Recognizing the strand edges of an acetyltransferase

A site made of short strands and loops poses a double chemical problem. Its exposed backbone amides and carbonyls must find new hydrogen-bond partners when they give up water, and the side chains between them must be covered without pushing those partners out of line. Here the site belongs to an acetyltransferase from Alphaproteobacteria, possibly a single domain of it, and the binder is a 67-residue miniprotein. All structures and binding outcomes are predictions, with no experiment behind them.

Target sequence: MDNVIIGDGACLSPFVTLTSNIRIGKCFHANLYSYVEHDCTIGDFVTLAPGAKVNGDITIGDNAYIGSGAVIRQGITIGSGATVGMGAVVVRDVPPEATVVGNPAKLLVKNKPESSI

Starting binder: DRSRRRLRITVGPPTGENGNTYTITVTTKKGTKDYDVTKDESDKEIKESDDKDKDKVLIEIKVRLAQ

Co-folded model of the target and the binder:
Amino acid sequence: MDNVIIGDGACLSPFVTLTSNIRIGKCFHANLYSYVEHDCTIGDFVTLAPGAKVNGDITIGDNAYIGSGAVIRQGITIGSGATVGMGAVVVRDVPPEATVVGNPAKLLVKNKPESSI
Amino acid sequence: DRSRRRLRITVGPPTGENGNTYTITVTTKKGTKDYDVTKDESDKEIKESDDKDKDKVLIEIKVRLAQ
């Protein structure tokens, strides 16, 4: 099926591009110069920061945040509530609620178990 | 599969006296159409259906002016 369906509350900035066979839920926010390529499924309350690049065949769960200038490889799944850091280059699936940063993107670990003593 | 690559939605830059208007350009197999959205509109519905089958939706979005 070749269509583009976006739920209520979408907020699209200038220079945003969407292509073919895309489903997006409620309250989608796409900032300047971000794009969503073909065959993507995006949940509710997802935000694309400026210049975020969602390539083809990507799934993004509810409440995920895609940081400025991040690039997501075709075929990736971004779990619900995940955060993709600014400028990150995502080449593997991101678990729900995880934060990934860098090129290539890796899980951001903030806690120091030994220092918690 | 080639039909999946024919759709494109592009949001143009703000225009008008105070930057109150932007144009959403929609390309489907039916051609290209422009939809103007102003700050005075809370939501703009853009819906395109197949000419030969009105139940086959090509584009359906409801969008407001970004901040």
């Amino acid at each position: 099926m070749d269509n583009v369906i976006i739920g209520d509350g979408a907020c699209l900035s200038p220079f945003v591009t969407l292509t073919s066979n895309i489903r997006i839920g409620k309250c989608f926010h796409a900032n300047l110069y971000s794009y969503v390529e073909h065959d993507c499924t995006i949940g509710d309350f997802v935000t694309l920061a400026p210049g975020a690049k969602v390539n083809g065949d990507i799934t993004i769960g509810d409440n995920a945040y895609i940081g400025s200038g991040a690039v997501i490889r075709q075929g990736i799944t971004i779990g619900s509530g995940a955060t993709v850091g600014m400028g990150a280059v995502v080449v593997r699936d991101v678990p729900p609620e995880a934060t990934v940063v860098g090129n290539p993107a890796k899980l951001l670990v903030k806690n120091k178990p030994e220092s918690s003593i | 599969d080639r039909s999946r690559r024919r759709l494109r939605i592009t949001v143009g830059p703000p225009t008008g006296e105070n930057g109150n208007t932007y144009t959403i350009t929609v390309t489907t197999k039916k051609g290209t159409k422009d939809y103007d959205v102003t700050k005075d509109e809370s939501d703009k519905e853009i819906k395109e259906s197949d000419d030969k089958d009105k139940d086959k939706v090509l584009i359906e979005i409801k969008v407001r002016l970004a901040q």

In the starting model, the binder's first strand uses Ile9 and Val11 to pair with the backbone of target Phe15, Val16 and Leu18. Its fifth strand uses Leu58, Glu60 and Arg64 to pair with target Val4, Ile6 and Ala10. Every swap is made in the binder, and each variant is built on and compared with the best design so far.

The predicted affinity of the Pro13→Leu, Ala66→Gln variant falls sharply. Beforehand, binder Pro13 rests against target Phe15, and binder Ala66 against target Ser13. The variant cannot be placed reliably on the target, so its new contacts are unknown. Proline both stiffens a loop and stacks well on aromatic rings, which may be what is missed, but either swap could be responsible.

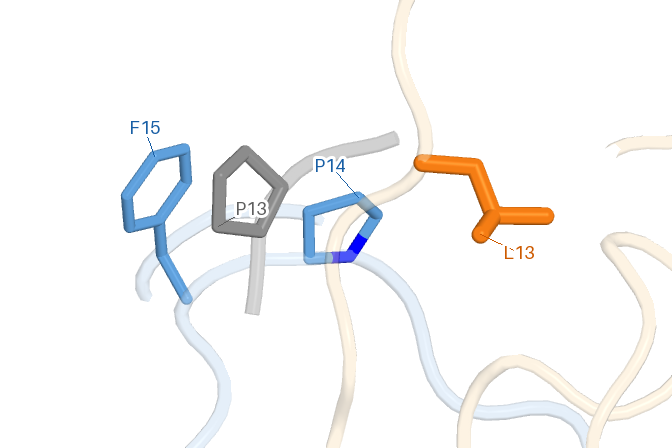
Pro13→Leu, overlaid on the earlier pose, with the old side chain gray, the new one orange, and target Pro14 and Phe15 blue. These views use one predicted model apiece and draw its polar contacts as dashes; the description keeps to bonds found in a majority of the models.

When Arg6→His and Ser42→Val are modeled, the complex is greatly destabilized and has no dependable arrangement. Binder Arg6 originally makes a backbone hydrogen bond with target Ser20, while binder Ser42 lies in a loop with no lasting target contact. These contacts do not explain so large a loss.

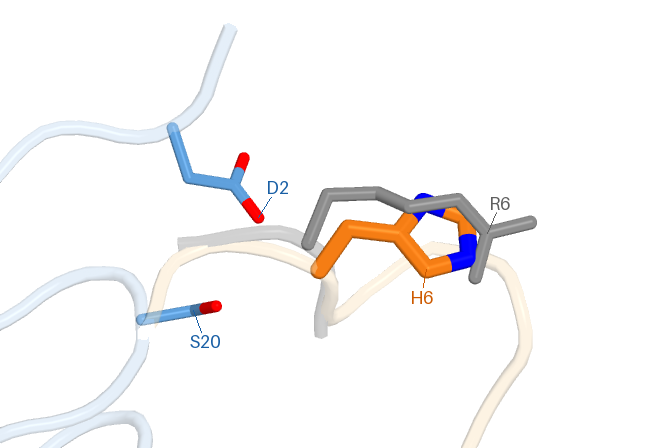
Arg6→His beside target Asp2 and Ser20.

Ile9→Met with Lys62→Arg is expected to leave the binder less able to bind. Binder Ile9 nestles against target Val4 and Leu18, whereas binder Lys62 only grazes the target from Ile6 to Ala10. The new geometry is uncertain. Branched isoleucine favors a strand and may hold this one better than flexible methionine, although the swaps are not tested apart.

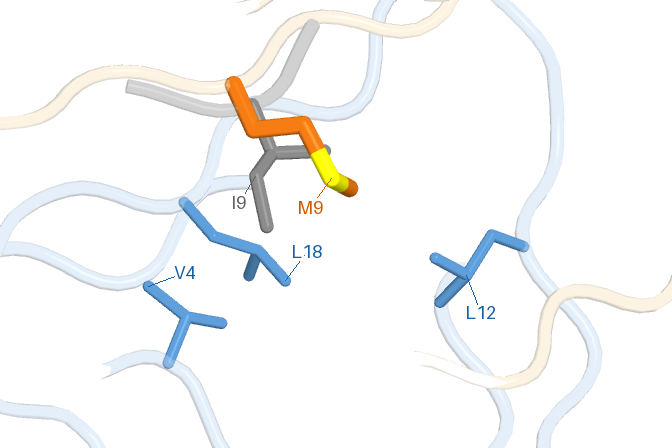
Ile9→Met among target Val4, Leu12 and Leu18.

Predicted binding under Ile59→Val and Ala66→Pro is improved. The shorter Val59 nearly lets go of target Val4, but Pro66 covers target Cys11 as well as the Ser13 that alanine reached. Binder Arg64 gains a backbone hydrogen bond with target Leu12 while losing its packing on Cys11, and binder Ile9 slips off target Leu18. Proline plausibly steadies the end of the strand and so extends the pairing. Both swaps are carried forward.

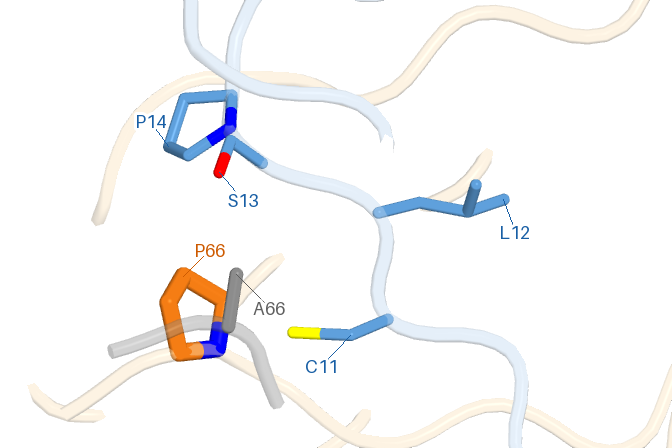
Ala66→Pro with target Cys11, Leu12, Ser13 and Pro14.

The computed affinity of the Leu7→Lys, Pro13→Leu variant drops steeply. Binder Leu7 had been tucked among target Asp2, Asn3, Val4 and Ser20, and binder Pro13 against target Phe15. No trustworthy placement emerges afterward. Partly burying a lysine charge could be costly, and the proline ring is again absent, so the cause remains ambiguous.

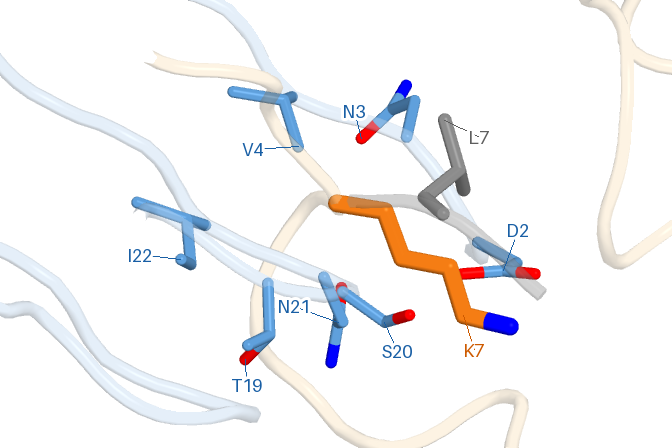
Leu7→Lys, overlaid on the earlier pose, near target Asp2, Asn3, Val4 and Ser20.

Modeling Leu7→His with Ile9→Met strongly destabilizes the complex and leaves the binder's position unresolved. Both original side chains lean on target Val4. Each position has now figured in another setback, which suggests that this patch prefers branched aliphatic partners, though neither has been changed alone.

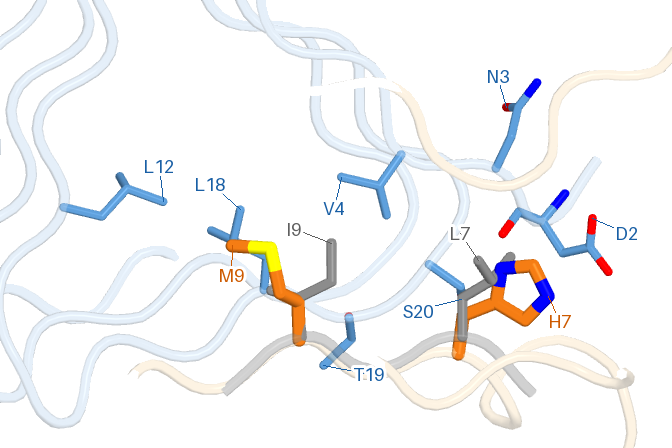
Leu7→His and Ile9→Met around target Val4, Leu18 and Ser20.

The Arg6→His, Ile61→Met variant is predicted to be better able to bind. Binder position 6 only brushes target Asp2 and Ser20 with either side chain. Met61 lies on target Ile6 as isoleucine did, and binder Ile9 regains its packing on target Leu18. Methionine may adapt more closely to this nonpolar surface. Both swaps are kept, and the tolerance of His6 here casts suspicion on Ser42→Val in the earlier pair.

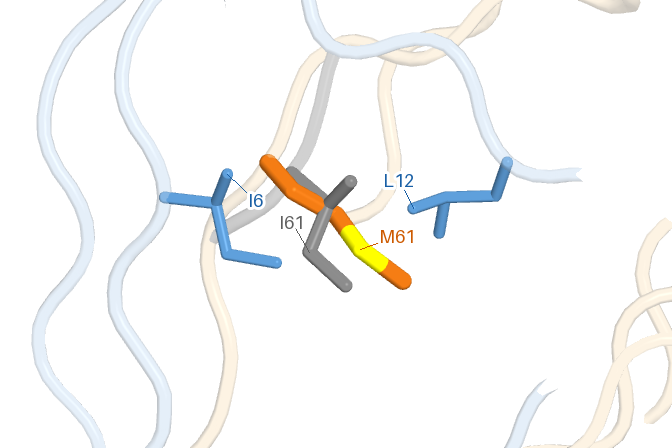
Ile61→Met next to target Ile6 and Leu12.

Modeled binding under Glu41→Asp and Glu45→Thr is essentially preserved. Neither binder position holds a stable contact with the target before or after, which is consistent with so little change. The swaps are not adopted.

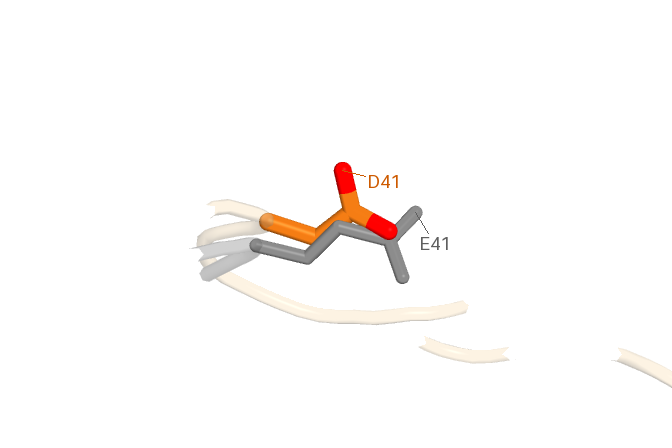
Glu41→Asp, with no target residue near enough to draw.

With Arg4→Phe and Met61→Trp, predicted affinity decreases greatly. Binder Arg4 had only skimmed target Asp2 and Ser20, while Met61 sat on target Ile6. The variant finds no convincing fit. A rigid indole may be too bulky to let the neighboring backbones pair, although the new phenylalanine in the helix could also contribute.

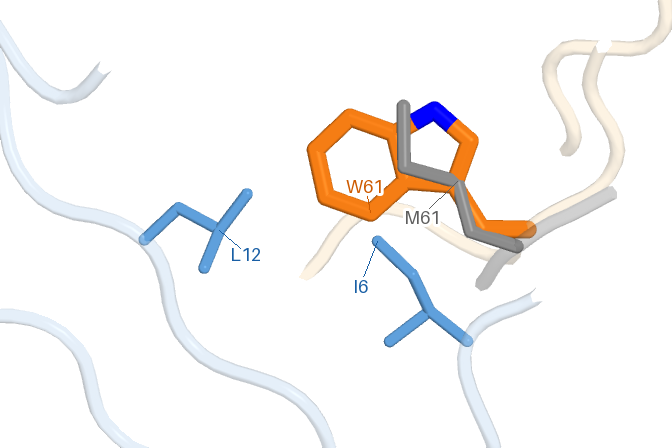
Met61→Trp next to target Ile6 and Leu12.

When Asp43→Ile, Leu58→Val and Leu65→Glu are modeled, the complex is severely weakened. Binder Leu58 had paired with the backbone of target Val4, and binder Asp43 and Leu65 had made only glancing contact with target Gly9 and Cys11, respectively. Without a reliable new structure, the contacts cannot say whether the altered charges or the altered strand matter more.

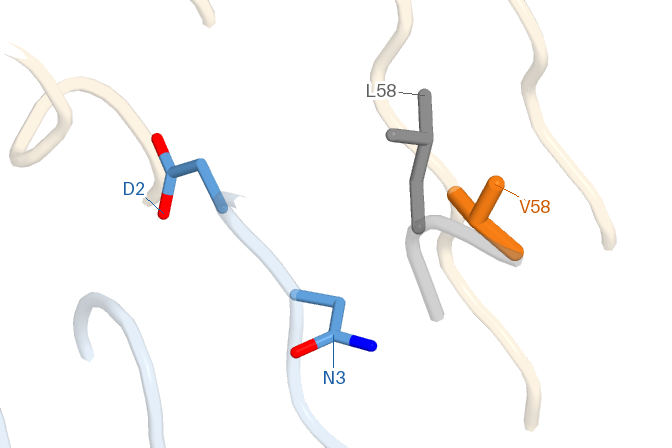
Leu58→Val near target Asp2 and Asn3.

Arg5→Leu with Val63→Leu is expected to leave the binder far less able to bind. Binder Arg5 had lain against target Ser20 and His38, hydrogen-bonded to His38 and formed a salt bridge with Asp39. Leucine can supply neither polar interaction and makes no persistent contact. Binder Leu63 keeps valine's contact with target Leu12 and adds Ala10. The lost arginine is the more visible explanation, but crowding by the larger Leu63 is not excluded.

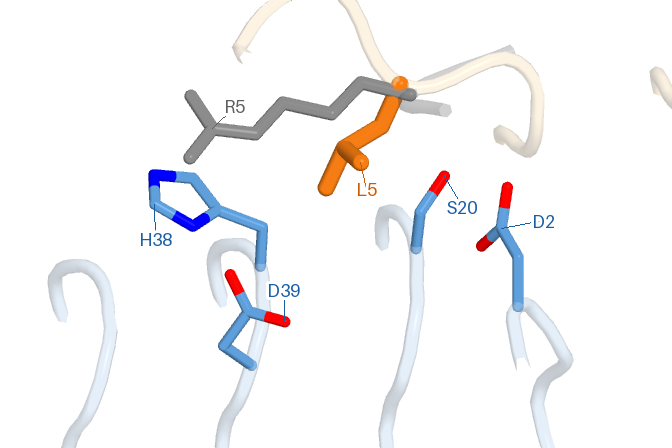
Arg5→Leu with target Asp2, Ser20, His38 and Asp39.

Computed binding under Gly12→Lys, Leu58→Val and Met61→Leu is heavily impaired. Binder position 12 remains at the margin of target Pro14, and Leu61 still meets target Ile6. Binder Val58 keeps the backbone pairing with target Val4 and, along with binder Leu7 and Lys56, gains backbone hydrogen bonding to target Asp2. However, binder Ile9 leaves target Leu18, binder Pro14 leaves the target's own Pro14, and binder Val57 loses its hydrogen bond to target Asn3. New bonds at one end apparently do not repay lost packing elsewhere.

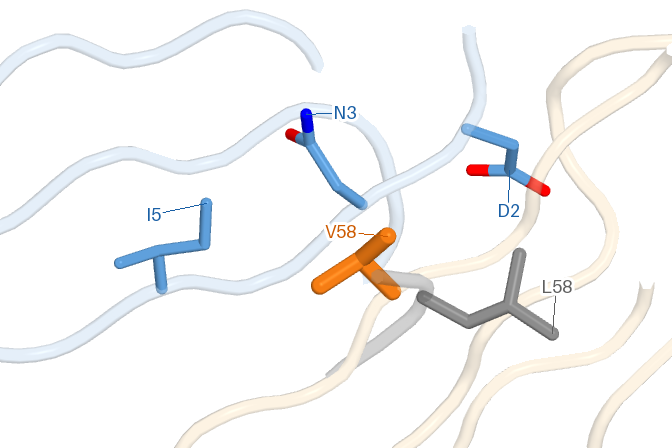
Leu58→Val near target Asp2, Asn3 and Ile5.

The Pro13→Met, Met61→Asn variant has much lower predicted affinity. It replaces the binder's partners for target Phe15 and Ile6, and no well-defined complex results. Asparagine's polar amide is probably a poor neighbor for isoleucine, but every variant lacking Pro13 has also fared badly, so the effects cannot be separated.

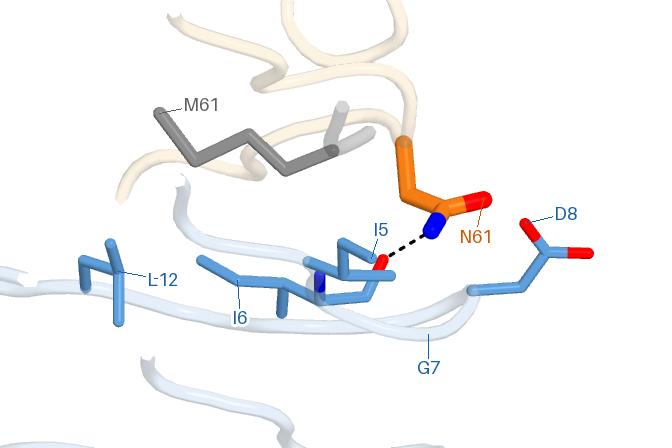
Met61→Asn with target Ile5, Ile6, Gly7, Asp8 and Leu12.

Modeling Met61→Ile and Pro66→Ala, which restores two starting residues, destabilizes the complex. Ile61 still touches target Ile6, while Ala66 keeps target Ser13 but gives up Cys11. This supports a contribution from Met61, Pro66 or both to the earlier gains, and both stay in the best design so far.

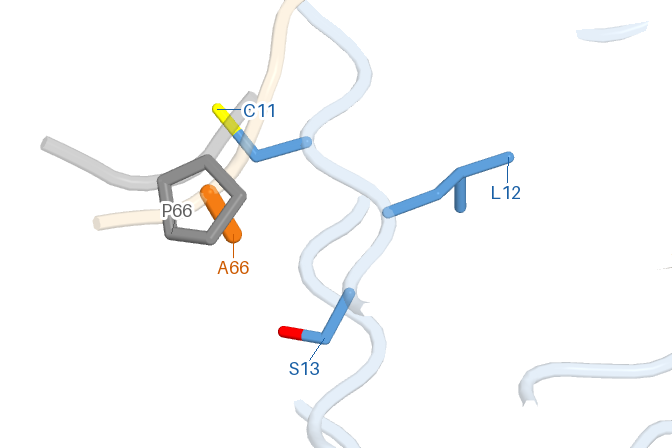
Pro66→Ala beside target Cys11, Leu12 and Ser13.

Tyr22→Ile, Lys30→Asp and Thr38→Ser together are predicted to leave the binder better able to bind. Ile22 rests on target Pro14 as tyrosine did, and binder positions 30 and 38 have no regular target contact in either form. Elsewhere, binder Val11 gains packing on target Val16 and binder Val57 loses it on target Ile5. The benefit may be indirect, through the seating of the binder's sheet, and cannot be assigned to one swap. All three are carried forward.

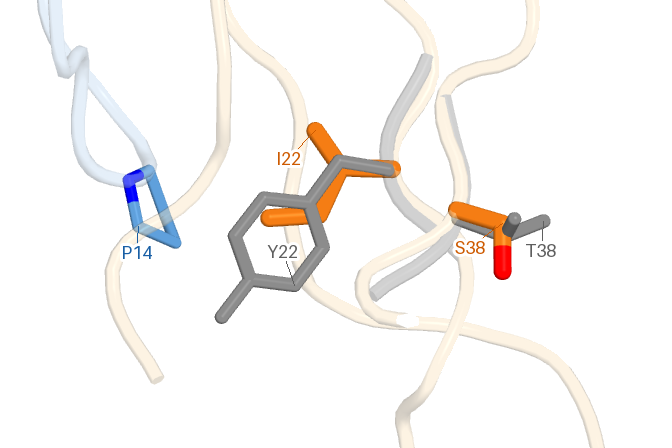
Tyr22→Ile and Thr38→Ser, with target Pro14.

Predicted binding under Glu41→Asp and Ser49→Val is about the same. Neither the old nor the new binder residues engage the target consistently, and the swaps are set aside.

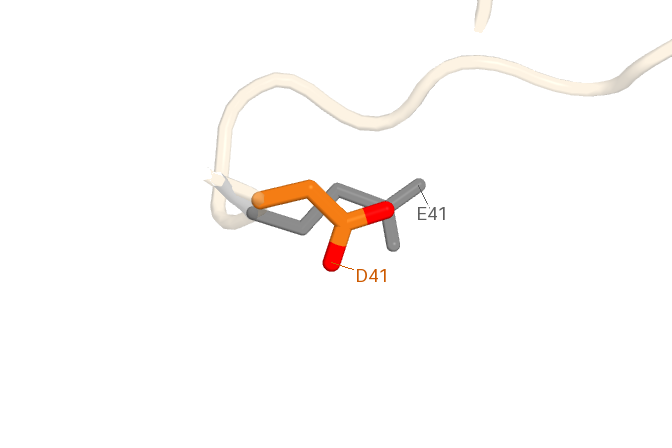
Glu41→Asp, with no target residue within drawing range.

The best design overall therefore carries Arg6→His, Tyr22→Ile, Lys30→Asp, Thr38→Ser, Ile59→Val, Ile61→Met and Ala66→Pro. It is predicted to bind far better than the starting binder, and its interface is modeled with confidence.

Final binder: DRSRRHLRITVGPPTGENGNTITITVTTKDGTKDYDVSKDESDKEIKESDDKDKDKVLVEMKVRLPQ

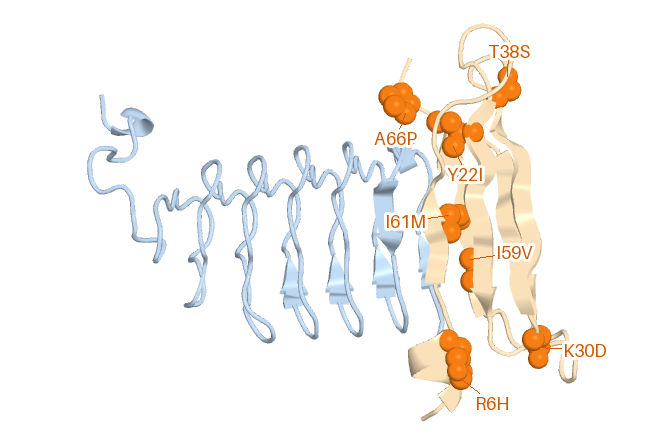
The whole final complex, with the target pale blue, the binder pale orange, and side chains that differ from the start as orange spheres.

For this target, the predictions favor backbone pairing flanked by nonpolar side chains of moderate size. Binder Ile9 and Val11 pair with target Phe15, Val16 and Leu18, while binder Leu58, Glu60 and Arg64 pair with target Val4, Ile6, Ala10 and Leu12. Branched aliphatic residues at binder positions 7, 9, 11 and 63 cover target Val4, Leu12, Val16 and Leu18. The favored designs place methionine at 61 against target Ile6, proline at 13 against target Phe15, and proline at 66 over target Cys11 and Ser13. At the rim, binder Ile22 meets target Pro14, binder Lys62 forms a salt bridge with target Asp8, and binder Arg5 seems worth keeping, although its salt bridge is not among the final contacts.

The predictions disfavor variants that put polar residues at binder position 7, methionine at 9, valine at 58, or tryptophan, asparagine or leucine at 61, as well as those that remove Pro13. Because these swaps always come with others, each is a caution rather than an isolated effect. Extra hydrogen bonds alone are a poor guide, and the models tend to favor designs that keep the nonpolar packing along with the paired strands.